# Determinants of Predicted Binding at a Cupin Surface: Single Replacements in a Helical Minibinder

The target is a cupin type-2 domain-containing protein from Alphaproteobacteria, possibly one domain of a longer chain. Cupins are compact β-barrel proteins.

Target sequence: MKAERKREPVKDASHLYEVERRAYHLERPGFRIAELQLSPTQKVPWHSHSNISDTFYVLQGTMRLFLQEPKQEVILQPGESFVAAIGRPHLVTNGGQTSLTFLIMQGVGEYDYVPLV

The site lies mainly on strands. Its apolar and aromatic residues include Leu26, Phe31, Ile33, Tyr57, Leu59, Val83, Leu103 and Met105. Arg21, Arg28 and Glu35 supply charge, His25, Ser53 and Ser81 add polar groups, and Gly107 and Val108 form part of a loop.

The binder is a 78-residue helical minibinder.

Starting binder sequence: QSREFLILKGFKAFLENQIKSGEMSDSDIKSYFKDVFDGVKKGEFGIPFDDDDKKEFIKELKKIEKEFGEEFKKLKSQ

A model of the two together, with the target as the first chain:
């Protein structure tokens, strides 16, 4: 009999992908402001969040964001934002040839990270 | 613009998106501002760097809080 393996959410995804720099500007129950810096080849792999949305806000560089449910591709320049809704699969990539720096604001709800790759 | 100001613009964009979605309650709004004010006072943001910078950051945050308080009342009155 073949057991079906569920993909387990994690509470700390910092070990699941590489970034140039990561900072947590604020961490509170149900609300987090994080900053990531990605090289042109680094990415935040396909994932979702069970209880919170992500609001992305680009500080420097260009974000190329891919989403599912429905399929969508979004390009964000500095000062632009986009919301990955609760449960919506998304992949964050660098859309340019220099470092991408952006904020992730997360709430309201308990943070998790559901790997999809 | 300073990194501190850019972070505040990001927080403002977060609030605007939460209001648009209709998912934000009065208690959520109060909680977000309480957490941000507390983080600034404790120096968690890495901003402000000194007491004058903290005062200016808090001043701008209070303006945002007032602005969104009025915006939220307007949405509820519709």
């Amino acid at each position: 009999m073949k057991a079906e393996r569920k993909r387990e959410p994690v509470k700390d995804a910092s070990h699941l992908y590489e970034v140039e720099r990561r900072a947590y500007h604020l961490e509170r129950p149900g609300f987090r402001i994080a900053e990531l810096q990605l090289s042109p080849t680094q990415k935040v792999p396909w994932h979702s969040h069970s209880n919170i949305s992500d609001t992305f806000y680009v500080l420097q560089g260009t974000m190329r964001l891919f989403l599912q449910e429905p399929k969508q591709e979004v390009i964000l320049q500095p000062g632009e934002s986009f919301v990955a809704a609760i449960g919506r699969p998304h992949l964050v990539t660098n859309g340019g040839q220099t470092s991408l720096t952006f904020l992730i604001m997360q709430g309201v709800g308990e943070y998790d990270y559901v790997p999809l790759v | 613009q300073s990194r501190e100001f850019l972070i505040l613009k990001g927080f403002k964009a977060f609030l605007e998106n939460q209001i648009k979605s209709g998912e934000m309650s009065d208690s959520d709004i109060k909680s977000y501002f309480k957490d941000v004010f507390d983080g600034v006072k404790k120096g968690e943001f890495g901003i402000p760097f000194d007491d004058d910078d903290k005062k200016e950051f808090i001043k701008e945050l209070k303006k945002i809080e007032k602005e969104f308080g009025e915006e939220f009342k307007k949405l509820k009155s519709q």

In the starting model, helix 1 lays Ile7, Phe11, Ala13 and Phe14 against the target, while helix 2 and the following loop place acidic residues near target Arg28. Every structure and every change in binding described here is a computational prediction; none has been observed by experiment. Each variant is compared with the parent sequence, the best design reached by that point.

## 1. Gln18→Phe

The complex between the target and the Gln18→Phe variant is predicted to bind less tightly than the parent sequence, which is therefore retained. In helix 1, Gln18 hydrogen-bonds to target Ser53; Phe18 instead packs against Gly107 and Val108. The modelled pose shifts, and Ile7, Phe11 and Ala13 lose their contacts with His25, Phe31 and Tyr57 respectively. The bulk of the new ring probably disturbs packing that the smaller polar side chain leaves intact.

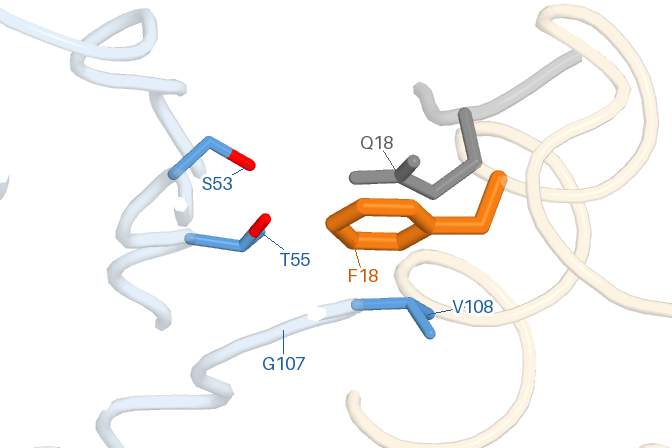
Close-up of Gln18→Phe, with the old side chain in gray, the new one in orange and target residues Ser53, Thr55, Gly107 and Val108 in blue. Throughout, dashed lines are the polar contacts of just the one model drawn; the description keeps to bonds found in a majority of the models.

## 2. Tyr32→Ile

Tyr32→Ile in helix 2 of the binder is predicted to strengthen binding to the target, and the replacement is carried forward. Tyr32 packs on target Phe31 and Val108 and hydrogen-bonds to the backbone of Val108. Ile32 keeps only the Phe31 contact, while binder Val36 gains packing on Leu26. The gain may reflect a better fit of a compact apolar side chain beside Phe31, although the contact list alone does not account for it.

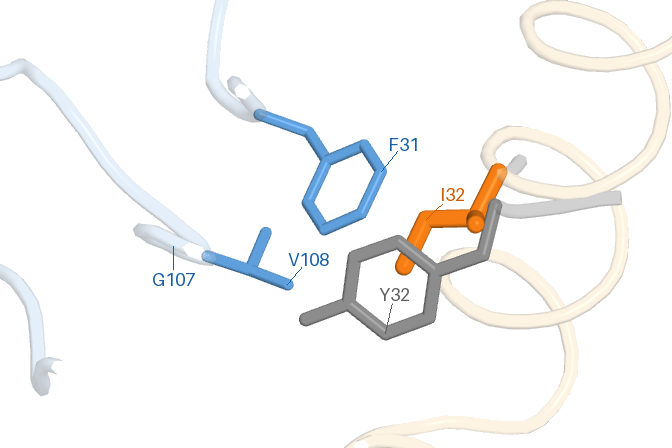
Close-up of Tyr32→Ile with target residues Phe31, Gly107 and Val108.

## 3. Gly46→Pro

With Gly46→Pro, in the loop after helix 2, predicted binding improves greatly over the parent sequence, and the replacement joins Ile32 in the new parent. Gly46 only brushes target His25, whereas Pro46 packs on it. Nearby, Phe45 exchanges its His25 contact for packing on Leu26 and Ile33, and Gln18 regains its hydrogen bond to Ser53. Lys9 and Val36 lose contacts with Tyr57 and Leu26. Proline's rigidity plausibly helps to hold the loop in a favorable shape.

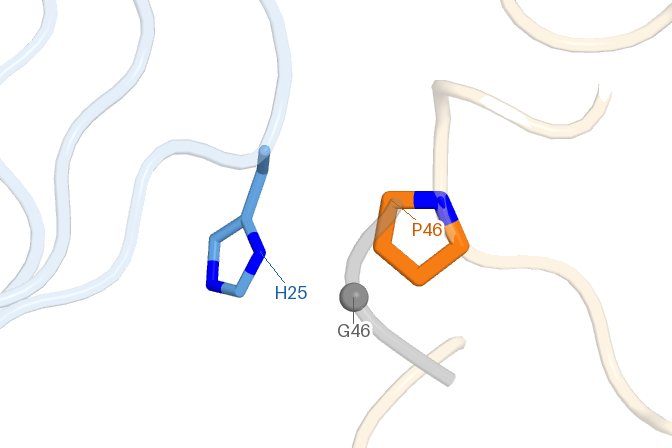
Close-up of Gly46→Pro, with the old binder laid onto the new pose and target residue His25 shown.

## 4. Phe14→Thr

What Phe14→Thr produces, where the target is concerned, is much weaker predicted binding, so the parent sequence stands. Phe14, in helix 1, packs on target Phe31, Thr55 and Met105. Thr14 still reaches Thr55 and Met105 but loses Phe31. Binder Met24 gains contacts with Phe31 and Val108, yet this does not compensate in the model. The likely cost is the loss of a large aromatic surface.

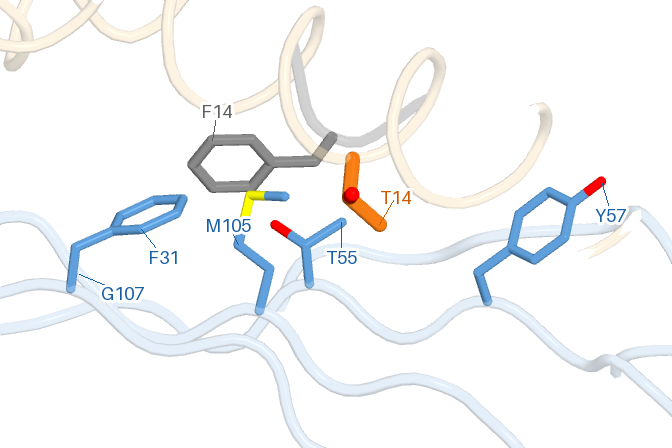
Close-up of Phe14→Thr with target residues Phe31, Thr55, Tyr57, Met105 and Gly107.

## 5. Leu6→Lys

Grafting Leu6→Lys onto the parent sequence leaves its predicted hold on the target about the same, and the replacement is not adopted. Both Leu6 and Lys6, in helix 1, make only slight contact with target Tyr57 and Leu59. With so little side chain engaged in either case, the change from apolar to charged probably has little to act on.

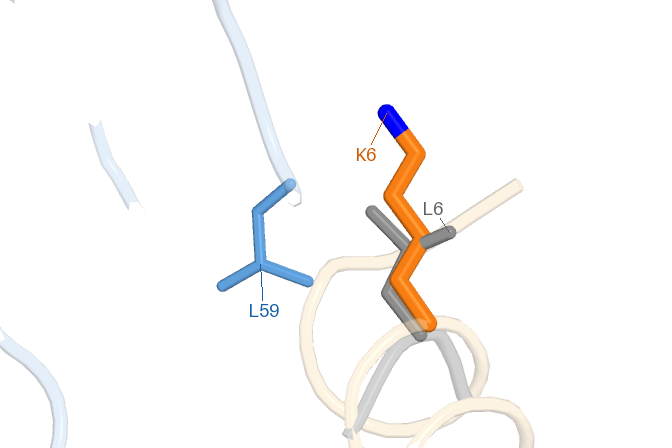
Close-up of Leu6→Lys with target residue Leu59.

## 6. Arg3→Ile

Arg3→Ile is predicted to be strongly unfavorable for binding, and the parent sequence is kept. Near the start of helix 1, Arg3 forms a salt bridge with target Glu35 despite lying close to the like-charged Arg21. Ile3 packs on His25 instead. Elsewhere, Ile7 loses Leu103 and Asp38 loses its salt bridge with Arg28. An apolar side chain cannot answer the charge of Glu35, which probably contributes to the loss.

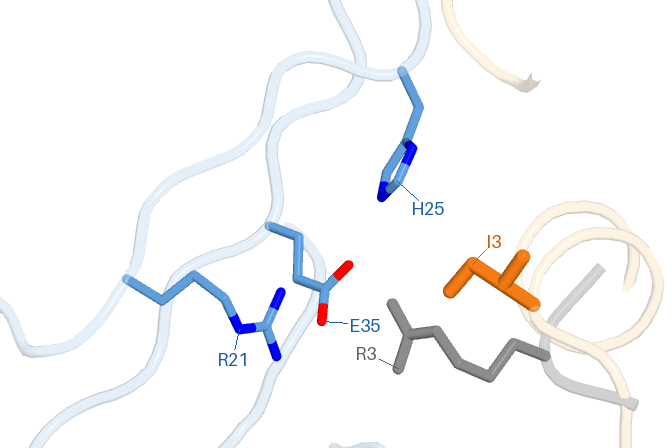
Close-up of Arg3→Ile with target residues Arg21, His25 and Glu35.

## 7. Ile7→Arg

The complex between the target and the Ile7→Arg variant is predicted to bind about as tightly as the parent sequence, which remains unchanged. Ile7, in helix 1, packs on target His25 and Leu103. Arg7 keeps both contacts, adds a hydrogen bond to His25 and forms a salt bridge with Glu35, but it also sits close to Arg21. The new attraction may be offset by this like-charge proximity.

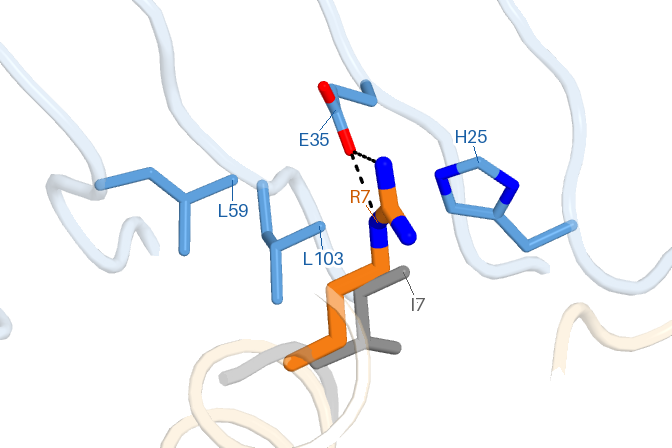
Close-up of Ile7→Arg with target residues His25, Glu35, Leu59 and Leu103.

## 8. Gln1→Leu

Gln1→Leu at the binder's N-terminus is predicted to leave binding to the target about as it is, and the parent sequence is retained. Neither Gln1 nor Leu1 holds a steady contact with the target. Phe45 loses its packing on Leu26, but this distant change has no clear predicted consequence. The terminal side chain probably matters little because it lies outside the interface.

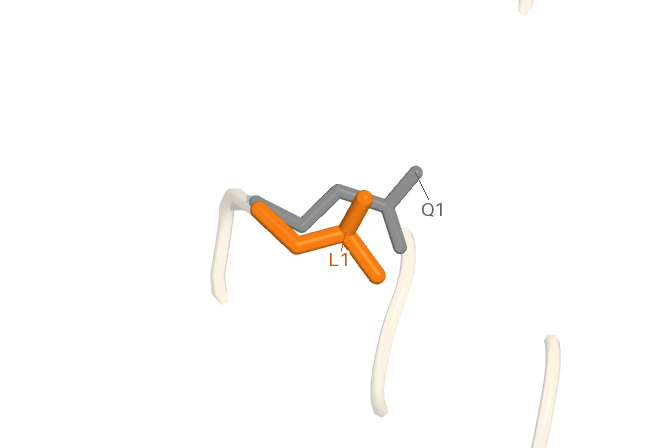
Close-up of Gln1→Leu, with no target residue close enough to be drawn.

## 9. Asn17→Tyr

With Asn17→Tyr, predicted binding deteriorates relative to the parent sequence, which is carried on unaltered. In helix 1, Asn17 hydrogen-bonds to target Ser81 and packs on Val83. Tyr17 preserves the Val83 contact but not the hydrogen bond. Phe11 also loses Phe31, and Gln18 loses Ser53, while Asp35 gains a salt bridge with Arg28. The larger ring is probably harder to accommodate here than the compact amide.

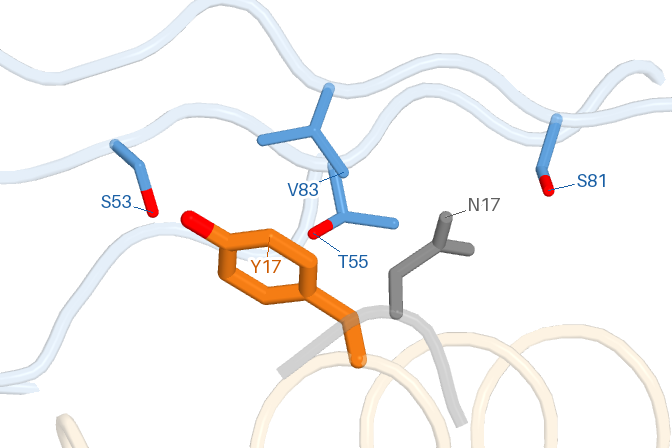
Close-up of Asn17→Tyr with target residues Ser53, Thr55, Ser81 and Val83.

## 10. Ala13→Phe

What Ala13→Phe produces, where the target is concerned, is much weaker predicted binding; the parent sequence stays in place. Ala13, in helix 1, packs on target Tyr57, whereas Phe13 packs on Ser81. Asn17 loses its hydrogen bond to Ser81, and Ile32 loses Val108. Near Arg28, a salt bridge from Asp35 replaces that from Asp38. The most likely difficulty is the size of the phenyl ring at a position occupied by a single methyl group.

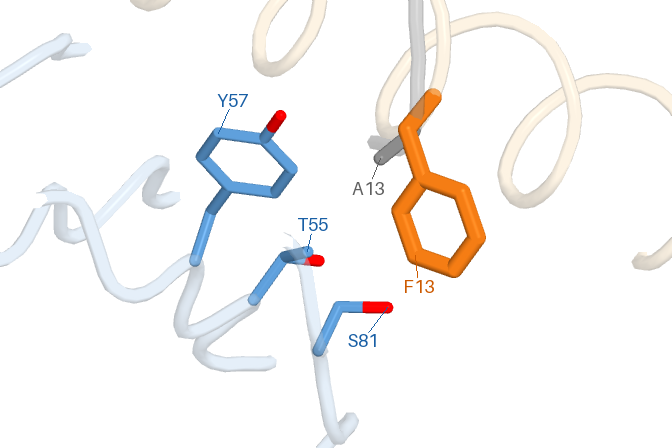
Close-up of Ala13→Phe with target residues Thr55, Tyr57 and Ser81.

## 11. Lys42→Met

Grafting Lys42→Met onto the parent sequence leaves its predicted hold on the target about the same, so Lys42 remains. This helix 2 lysine lies close to target Arg28, a like charge; Met42 makes no steady contact. Removing the repulsion might be expected to help, but the model also loses the Asp38 salt bridge with Arg28, the Gln18 hydrogen bond to Ser53 and the Phe45 contact with Leu26. The contacts do not settle why the balance is neutral.

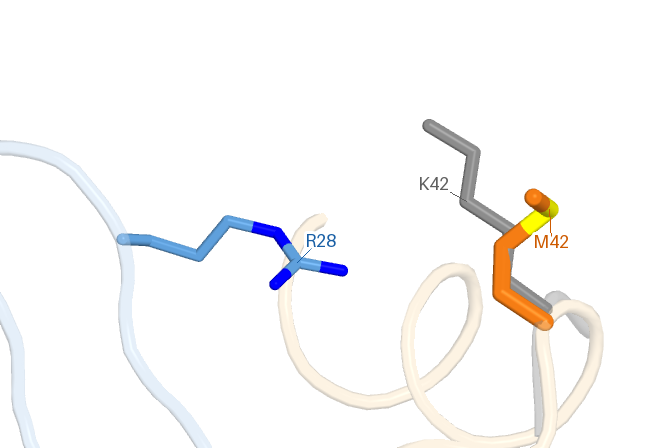
Close-up of Lys42→Met with target residue Arg28.

## 12. Gly10→Ala

Gly10→Ala is predicted to be unfavorable for binding, and the parent sequence keeps its glycine. Gly10, in helix 1, lies lightly against target Tyr57, Leu103 and Met105. Ala10 packs on Tyr57 and Met105, so the contact list shows a gain rather than a loss and does not explain the result. One possibility is that even an added methyl group crowds this position.

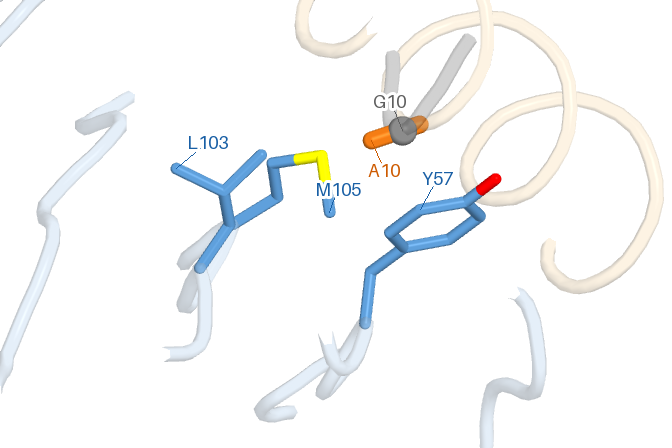
Close-up of Gly10→Ala with target residues Tyr57, Leu103 and Met105.

## 13. Asp38→Lys

The complex between the target and the Asp38→Lys variant is predicted to bind less tightly than the parent sequence, which is retained. Asp38, in helix 2, forms a salt bridge with target Arg28; Lys38 has no steady contact. Asp35 takes up a salt bridge with Arg28, but Asn17 and Gln18 lose their hydrogen bonds to Ser81 and Ser53. Placing positive charge near Arg28 is probably unfavorable.

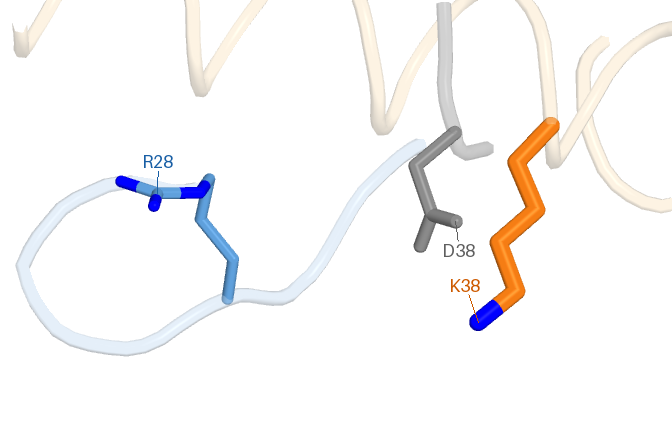
Close-up of Asp38→Lys with target residue Arg28.

## 14. Asp28→Gln

Asp28→Gln in helix 2 of the binder is predicted to leave binding to the target about as it is, and the parent sequence does not change. Asp28 and Gln28 both pack on target Val108, and Met24 gains a contact with the same residue. Because the packing survives the loss of charge, the negative charge itself is probably not essential here.

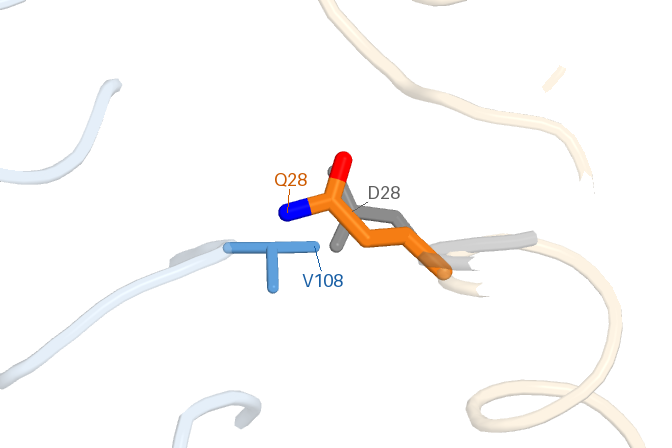
Close-up of Asp28→Gln with target residue Val108.

## 15. Gln18→Glu

With Gln18→Glu, predicted binding holds roughly steady against the parent sequence, and Gln18 is kept. The glutamine hydrogen-bonds to target Ser53, while Glu18 touches that serine only lightly. Ile32 also loses its contact with Val108. Glutamate is close to glutamine in size and remains polar, which may be why the lost hydrogen bond carries little predicted cost.

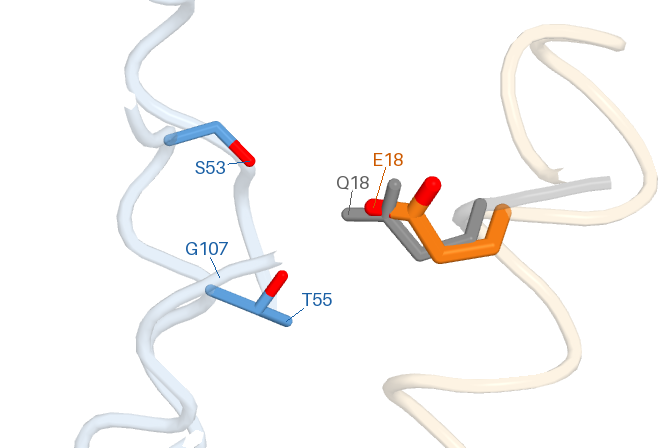
Close-up of Gln18→Glu with target residues Ser53, Thr55 and Gly107.

## 16. Ala13→Leu

What Ala13→Leu produces, where the target is concerned, is much weaker predicted binding, and Ala13 stays. Leu13 still packs on target Tyr57, as Ala13 does. Around it, however, Asn17 loses its hydrogen bond to Ser81, Ile32 loses Val108 and Glu44 loses its salt bridge with Arg28. Retaining Tyr57 is evidently not enough in the model; the extra bulk is the probable problem.

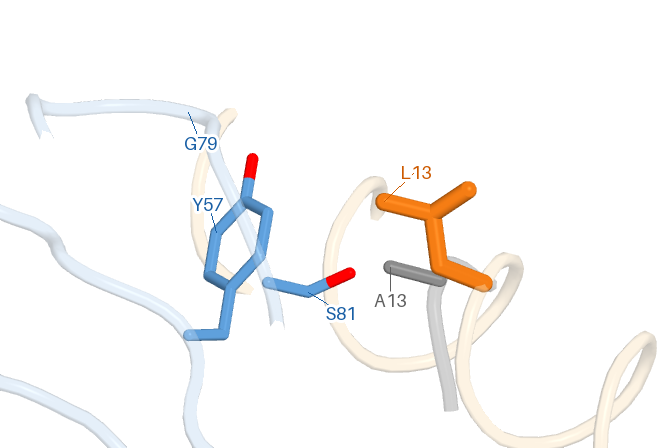
Close-up of Ala13→Leu with target residues Tyr57, Gly79 and Ser81.

## The final design

The best design overall carries Tyr32→Ile and Gly46→Pro, and its predicted binding is far stronger than that of the starting binder.

Final binder sequence: QSREFLILKGFKAFLENQIKSGEMSDSDIKSIFKDVFDGVKKGEFPIPFDDDDKKEFIKELKKIEKEFGEEFKKLKSQ

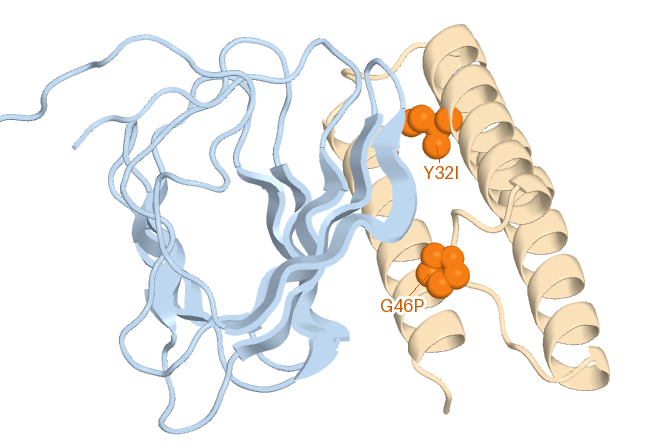
The whole final complex, with the target in pale blue, the binder in pale orange and the side chains that differ from the start as orange spheres.

## What this target wants from a binder

The predictions favor a helix 1 that combines one large aromatic anchor with small residues around it. Phe14 serves the surface formed by Phe31, Thr55 and Met105, and threonine is a poor substitute. Position 13, facing Tyr57, should stay small: both leucine and phenylalanine are strongly disfavored. Glycine is preferred to alanine at position 10, though the reason is uncertain.

Charge and polarity matter at particular points. Arg3 suits Glu35, and an acidic residue at position 38 suits Arg28 better than lysine does. Compact Asn17 is favored over tyrosine near Ser81 and Val83. At position 18, glutamine and glutamate are about equal, while phenylalanine is worse, so a polar side chain is the safer choice beside Ser53.

In helix 2 and the loop, the predictions favor isoleucine over tyrosine at position 32, near Phe31, and proline over glycine at position 46, against His25. Positions 1, 6, 7, 28 and 42 tolerate the replacements examined and offer room for other design needs. The main things to avoid are bulk at position 13, loss of the aromatic ring at position 14 and loss of positive charge at position 3. Most of these preferences rest on a single replacement, so they are best treated as computed guidance for further designs.